Student: The target is 7,8-dihydroneopterin aldolase from Gammaproteobacteria: MSDNVFIENIPTQAVIGVHTFEKAAAQKLLVSVEMATDIRQAAETDDIQYALDYDAISRFIDEFVRASRYALLEALAENLAAALFANFAMQSITLRLQKPGAITYTQQVGLLIHRQRPQD

The starting nanobody is: QVQLQESGGGLVQPGGSLRLSCTASESDVRLLRMGWYRQISGKERELVARIGKSKTYIDYSDSVKGRFTITRDNTKNTVYLQMNSLKRGDTAVYYCNALAFDGRPIESIWGQGTQVTVSS

The two are predicted to dock like this:
Amino acid sequence: MSDNVFIENIPTQAVIGVHTFEKAAAQKLLVSVEMATDIRQAAETDDIQYALDYDAISRFIDEFVRASRYALLEALAENLAAALFANFAMQSITLRLQKPGAITYTQQVGLLIHRQRPQD
Amino acid sequence: QVQLQESGGGLVQPGGSLRLSCTASESDVRLLRMGWYRQISGKERELVARIGKSKTYIDYSDSVKGRFTITRDNTKNTVYLQMNSLKRGDTAVYYCNALAFDGRPIESIWGQGTQVTVSS
Repeated sequence: MSDNVFIENIPTQAVIGVHTFEKAAAQKLLVSVEMATDIRQAAETDDIQYALDYDAISRFIDEFVRASRYALLEALAENLAAALFANFAMQSITLRLQKPGAITYTQQVGLLIHRQRPQD
Repeated sequence: QVQLQESGGGLVQPGGSLRLSCTASESDVRLLRMGWYRQISGKERELVARIGKSKTYIDYSDSVKGRFTITRDNTKNTVYLQMNSLKRGDTAVYYCNALAFDGRPIESIWGQGTQVTVSS
């Protein structure tokens, strides 16, 4: 059982798809992340150096997603998770990507993935 | 395409110090994690140290903790490895590594390597 830190509904956008019309304009996305990390050292010391930086993570996600050019939302999610592990200390990630106003009769469709930090 | 230029290797006596530098060529490619690996003769390439773009994630191999320090200057796309208290067992070819992102695949880019030799 691990402590989790979370950030919900980061507003961002990405070019997603293979068709010319999809590449012409970015699609709005909401990104939520839940990250397993041990918060006890940060709590005991009251020292920010031992905590995950919500602002840095949020800005990183927004910048990564805006720069991405994946054909599939699944590929964006996988690579965003990999990029987060490469740049921050969390042990696992639950990542949710949502497309507001998709073509279905629902308000949102999206993807939810769970990933553990890869062994080196 | 991004290329990594390493410098700072050489011959040093036990107990001495060296500072390695690795600069990425200018491009539209974004650099994520950067780091140093080494290949000791007769062994596989192994992690020495790596540092995330935000600089909040730093990982050292056990064999170099306390002796080596990795730092990073994002404005120069440069990563440094300060190697102190060098031992004969640190003799190896040292390789710079960076994860690069240009919108789709996250690519692992390697330098050509620089020789570090610790000998009396």

Tutor: All the structures and binding outcomes here are computed predictions, not measurements.

Student: With each chain numbered sequentially, the first trial is R33->L/F101->I. The binder's R33 rests on target A86, and its F101 sits against target F64, A67, S68 and Y70. Does the pair help, hurt or make no difference?

Tutor: It is predicted to hurt, so the start remains our baseline. The variant has no reliable pose, which leaves the two mutations' roles unclear.

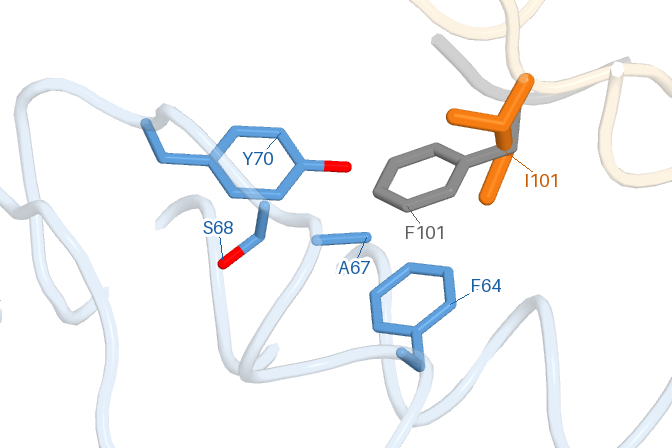
F101->I overlaid on the baseline pose, with the old side chain gray, the new one orange, and target F64, A67, S68 and Y70 blue. These views use one predicted model apiece and draw its polar contacts as dashes; the text follows the consensus of the predictions, so the two can differ.

Student: The binder's R33 in CDR1 touches target A86, and its K53 in CDR2 has a backbone hydrogen bond to target N87. Does R33->Q/K53->R reduce predicted binding?

Tutor: No, predicted binding increases, and this becomes the baseline. Q33 still touches A86 and now hydrogen-bonds to its backbone. R53 keeps the bond to N87, and binder L32 gains a backbone bond there too. The added bonds probably help, though this trial cannot credit either mutation alone.

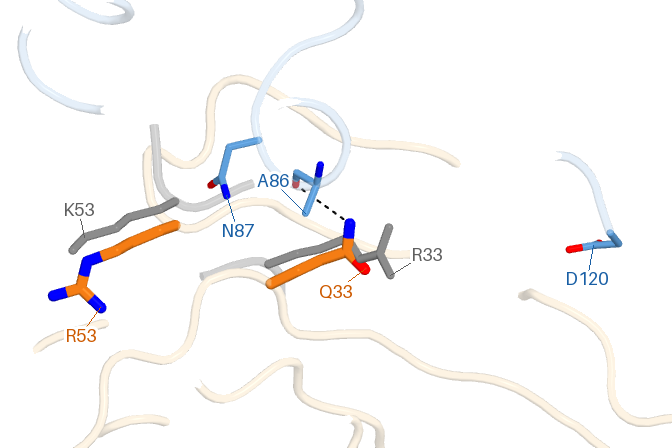
R33->Q/K53->R with target A86, N87 and D120.

Student: G103, in the binder's CDR3, bonds backbone to backbone with target R69. Is G103->R an improvement on the baseline?

Tutor: No, it is a large predicted step backward, and no dependable pose emerges. Glycine allows backbone shapes that other residues resist, and the loop may need one to meet R69.

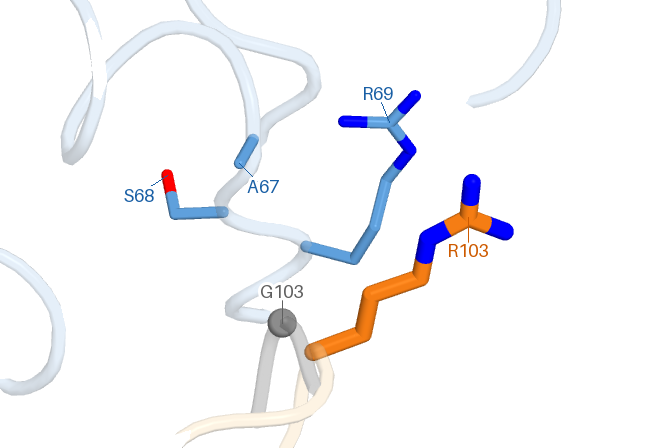
G103->R with target A67, S68 and R69.

Student: What is the expected outcome of R30->N/L32->T? Binder R30 only grazes target E63 and A67, while L32 lies against target A83 and has its backbone bond to N87.

Tutor: Much weaker binding is predicted. N30 has no stable contact, T32 leans on target F60 and N87, and binder S54 gains a hydrogen bond to N87's backbone. Trading leucine for a small polar residue may be costly on this nonpolar surface, but the pair leaves that unproven.

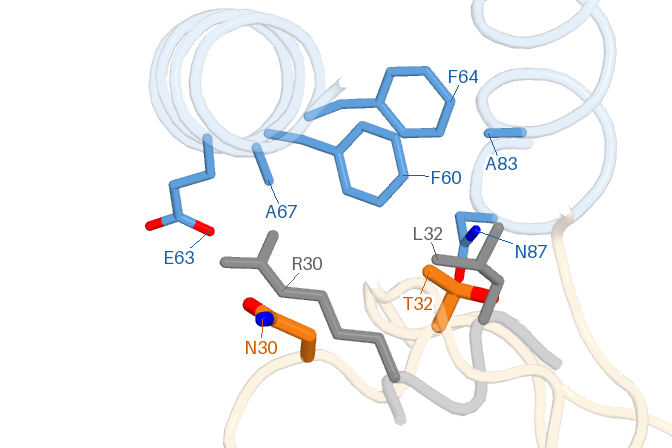
R30->N/L32->T with target F60, E63, F64, A67, A83 and N87.

Student: L32->G alone removes the binder side chain that meets target A83. Which is expected to bind more strongly, variant or baseline?

Tutor: The baseline, by a wide predicted margin. The variant cannot be placed with confidence. Glycine offers no nonpolar bulk and loosens the backbone, so leucine probably helps seat CDR1.

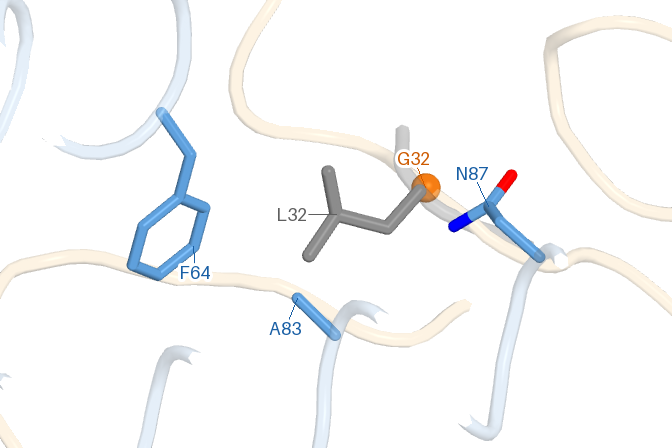
L32->G overlaid on the baseline pose, with target F64, A83 and N87.

Student: Binder Q33 touches target A86 and bonds to its backbone, while binder P105 just brushes target Y70 and N79. Is Q33->N/P105->V a better, worse or equivalent binder?

Tutor: A far worse one in the predictions, without a trustworthy pose. The shorter asparagine may fail to reach A86, and losing proline may relax CDR3. Either could be responsible.

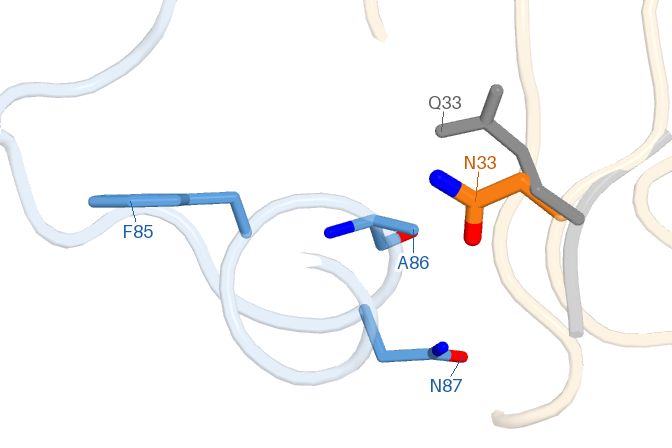
Q33->N overlaid on the baseline pose, with target F85, A86 and N87.

Student: In the baseline, S54 of CDR2 hardly meets target N87. How does S54->T rate: helpful, harmful or neutral?

Tutor: It is predicted to help, and the baseline takes it on. T54 makes a backbone hydrogen bond to N87. Its extra nonpolar bulk may settle the loop against this end of the target helix.

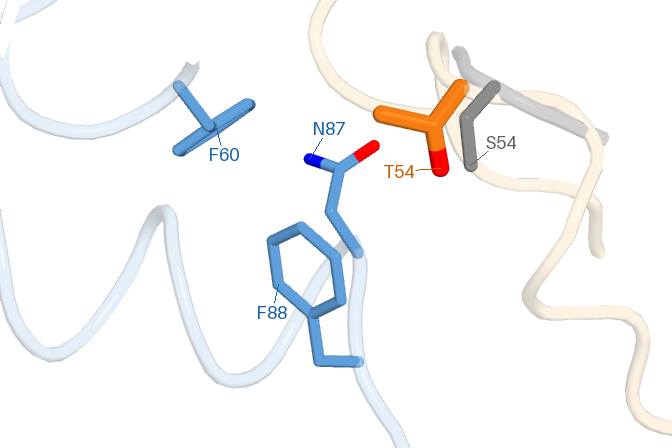
S54->T with target F60, N87 and F88.

Student: Does G103->Y reduce modelled binding? The binder's glycine still pairs with the backbone of target R69.

Tutor: Yes, it reduces predicted binding. Y103 only skims target A67 and R69, and the backbone bond is gone, although binder L32 picks up target F60. With arginine also disfavored, the trouble may be having a side chain here at all.

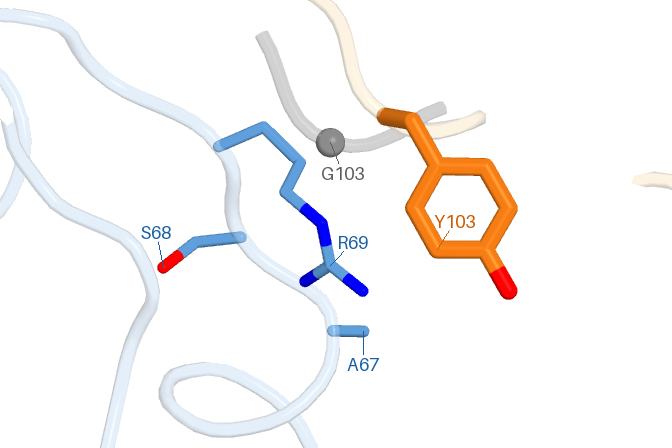
G103->Y with target A67, S68 and R69.

Student: Binder F101 nestles among target F64, A67, S68 and Y70. Does F101->L improve on the baseline?

Tutor: No, it is a big step backward in modelled binding. L101 retains only F64. Leucine is also hydrophobic, so the broad, flat ring is probably what lets phenylalanine span this patch.

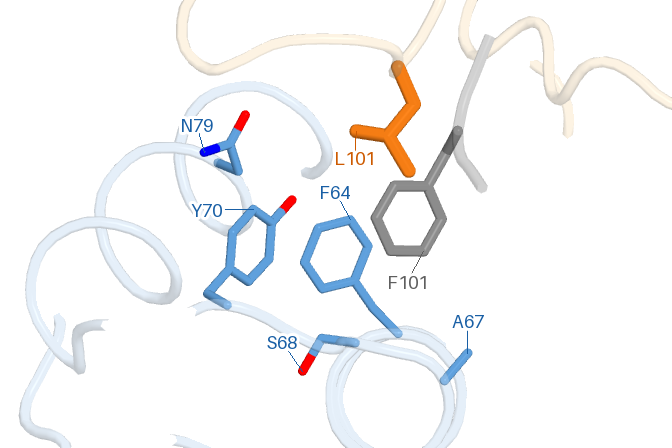
F101->L with target F64, A67, S68, Y70 and N79.

Student: The binder's R53 and R104 make backbone hydrogen bonds to target N87 and Y70, respectively. What should we expect from R53->K/R104->P?

Tutor: Binding is expected to diminish. K53 keeps its bond, but P104 merely rests on Y70. Binder G103 also loses its bond to target R69, and binder I106 leaves target A83. Proline lacks a backbone NH and restricts the chain, making it the likelier cause, though it is not isolated here.

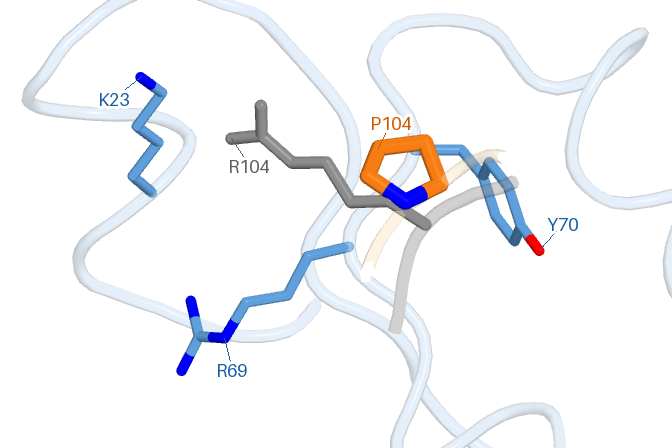
R104->P with target K23, R69 and Y70.

Student: Binder D102 makes only glancing contact with target R69. How does D102->Q rank against the baseline?

Tutor: They look equivalent in the predictions, so D102 stays. Q102 has no lasting contact, while binder L32 gains target F64 and binder R104 gains R69. The negative charge apparently contributes little, despite the nearby arginine.

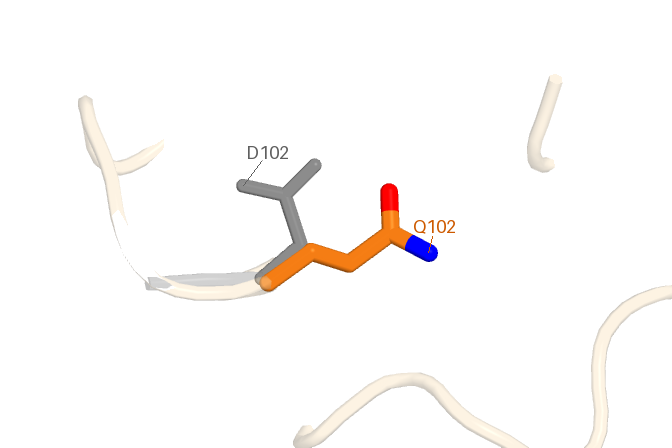
D102->Q, with no target residue close enough to be drawn.

Student: Is L32->V/R104->P better, worse or equivalent? Binder L32 touches target A83 and bonds to N87, and binder R104 bonds to target Y70.

Tutor: It is predicted to be a much worse binder. V32 keeps the backbone bond but loses A83, and P104 touches Y70 without bonding. Binder T56 gains a bond to N87's backbone, yet G103 loses its bond to target R69 and I106 loses target F64. A shorter side chain in CDR1 may compound a distorted CDR3.

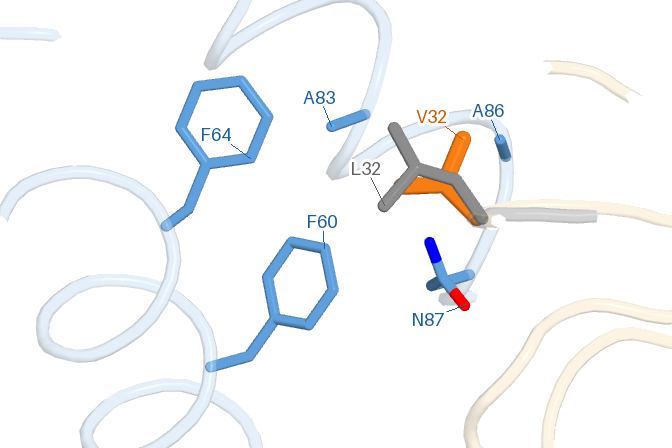
L32->V with target F60, F64, A83, A86 and N87.

Student: Binder G103 bonds to target R69, while binder I106 lies against target F64, N79 and A83, with a backbone bond to N79. Does G103->S/I106->S help, hurt or change nothing?

Tutor: It hurts predicted binding badly. S103 only grazes N79, and S106 holds no steady contact. Binder R30 gains a salt bridge to target E63, but the binder's Y57, F101 and R104 lose interactions with target A86, S68 and Y70, respectively. Lost glycine flexibility and lost hydrophobic bulk could both contribute.

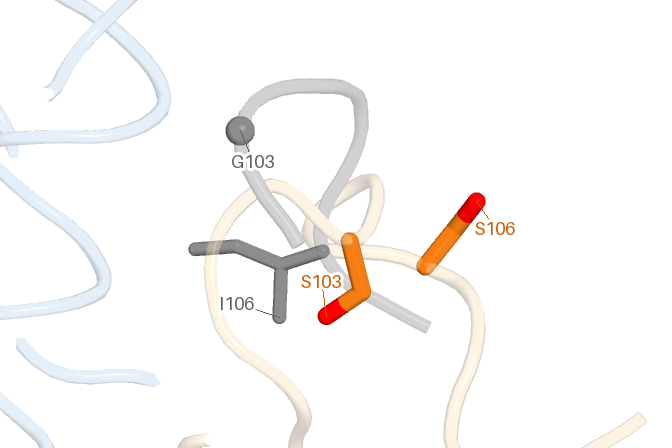
G103->S/I106->S with the old binder overlaid on the new pose and no target residue close enough to be drawn.

Student: In the baseline, binder R30 hydrogen-bonds to the backbone of target E63, and binder T54 has its backbone bond to target N87. Does R30->N/T54->L weaken predicted binding?

Tutor: No, computed binding strengthens, and both mutations enter the baseline. N30 has no stable partner, but L54 settles on target F88 and binder L32 gains target F60. Covering those aromatic rings plausibly outweighs the lost bonds. Since R30->N fits into an improved design, L32->T looks more responsible for their earlier joint loss.

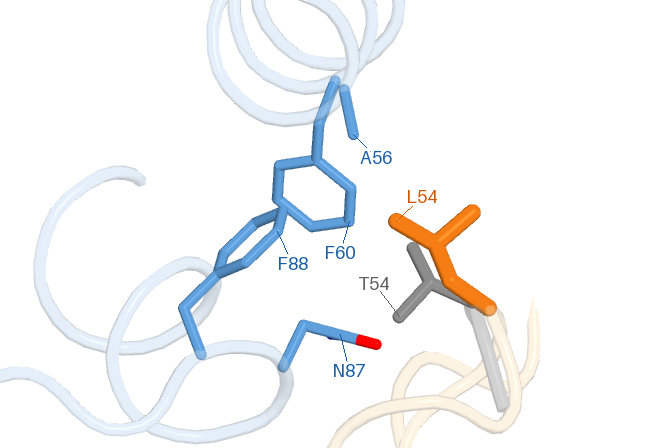
T54->L with target A56, F60, N87 and F88.

Student: Binder R53 still has its backbone bond to target N87. Is R53->K alone an improvement?

Tutor: No, it is predicted to be on par, and R53 stays. Lysine makes the same bond, which needs no particular side chain. This suggests that R33->Q drove the early gain and R104->P the later loss, although the surrounding sequences differ.

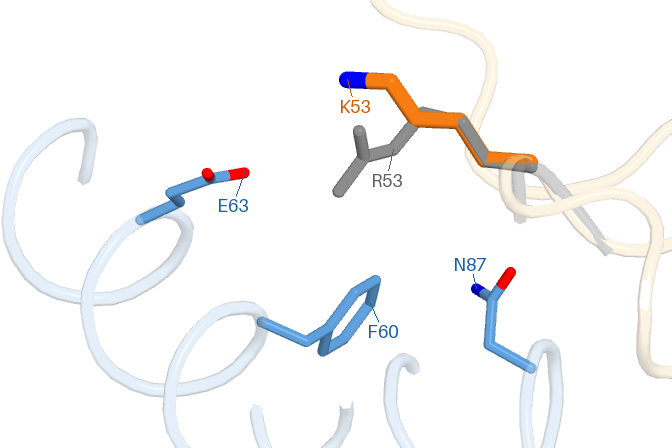
R53->K with target F60, E63 and N87.

Student: What is the likely result of F101->L/P105->F? Binder F101 covers target F64, A67, S68 and Y70, and binder P105 now rests on Y70 too.

Tutor: The predicted result is weaker binding. L101 again keeps only F64, and F105 scarcely reaches target N79. Binder R104 gains contact with Y70, but L32 loses target F60, G103 its bond to target R69, and I106 target F64. A ring at 105 apparently cannot replace the one at 101.

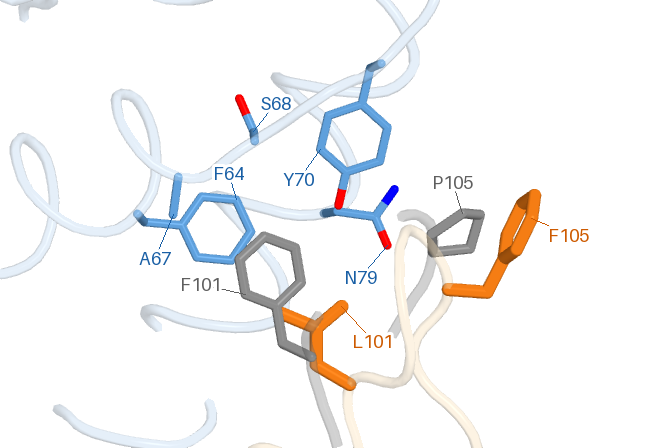
F101->L/P105->F with target F64, A67, S68, Y70 and N79.

Student: Binder T56 in CDR2 lightly brushes target N87. Which is expected to bind more strongly, T56->I or the baseline?

Tutor: Neither, as predicted binding is about equal, so T56 remains. I56 does lean on target F88, but the contacts do not explain why that brings no gain.

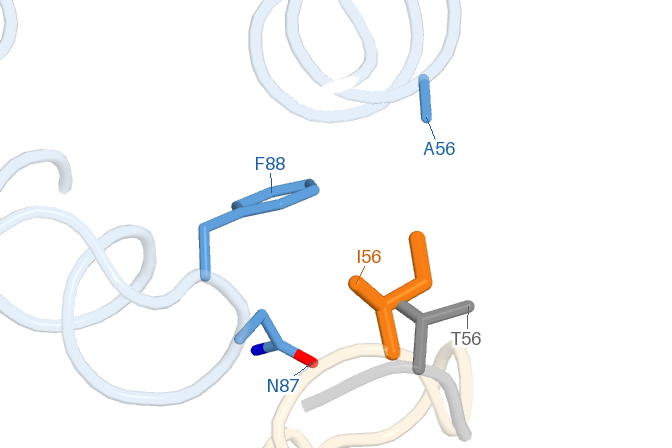
T56->I with target A56, N87 and F88.

Student: Binder I106 contacts target F64, N79 and A83, with a backbone bond to N79. Is I106->L better, worse or equivalent?

Tutor: Equivalent in the predictions, so I106 is kept. L106 preserves the F64 and N79 interactions and trades A83 for target A82. This spot seems to accept either hydrophobic shape.

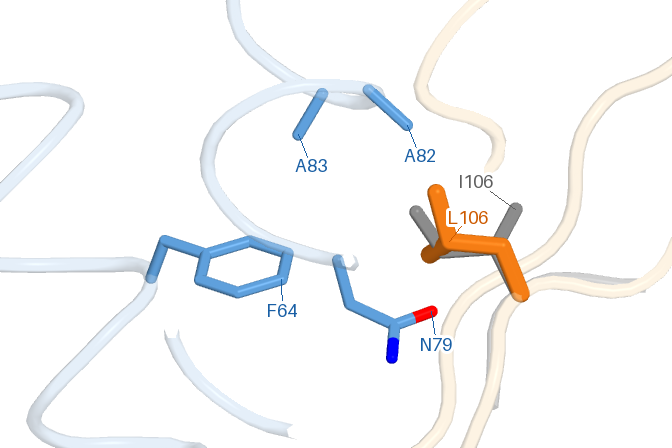
I106->L with target F64, N79, A82 and A83.

Student: Which design is best overall?

Tutor: The one carrying R30->N/R33->Q/K53->R/S54->L relative to the start. Its interface is confidently modelled, and it is predicted to bind far better than the original.

Its sequence is: QVQLQESGGGLVQPGGSLRLSCTASESDVNLLQMGWYRQISGKERELVARIGRLKTYIDYSDSVKGRFTITRDNTKNTVYLQMNSLKRGDTAVYYCNALAFDGRPIESIWGQGTQVTVSS

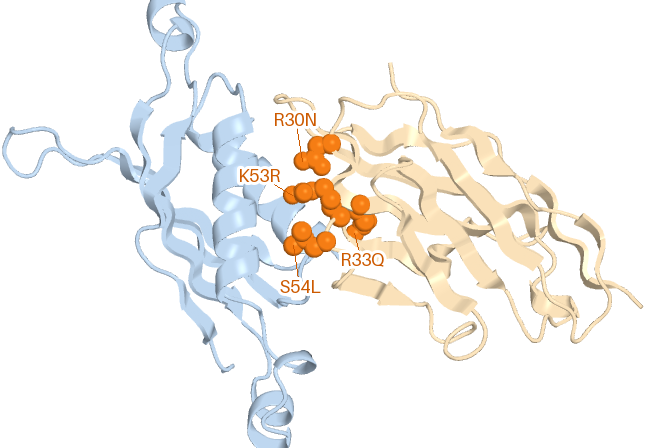
The whole final complex, with the target pale blue, the binder pale orange and the side chains that differ from the start as orange spheres.

Student: What does this target want from a binder?

Tutor: The predictions favor nonpolar contact framed by backbone hydrogen bonds. In CDR3, that means phenylalanine at 101 across target F64, A67, S68 and Y70, glycine at 103 to pair with target R69, a backbone at 104 that can bond to Y70, and isoleucine or leucine at 106 against target F64 and N79.

In CDR1, they favor leucine at 32 against target F60, F64 and A83, and probably glutamine at 33 to reach the backbone of target A86. In CDR2, leucine at 54 appears to suit target F88, and either arginine or lysine serves at 53. Binder R50 forms a salt bridge with target D120, and binder Y57 covers target A86 through A89 and bonds to R117, though neither is varied in these trials.

Binder positions 30, 56 and 102 look more forgiving. The predictions argue against shrinking L32, removing the ring of F101 or replacing G103 and, with less certainty because those mutations come in pairs, against proline at 104, replacing P105 or putting a small polar residue at 106.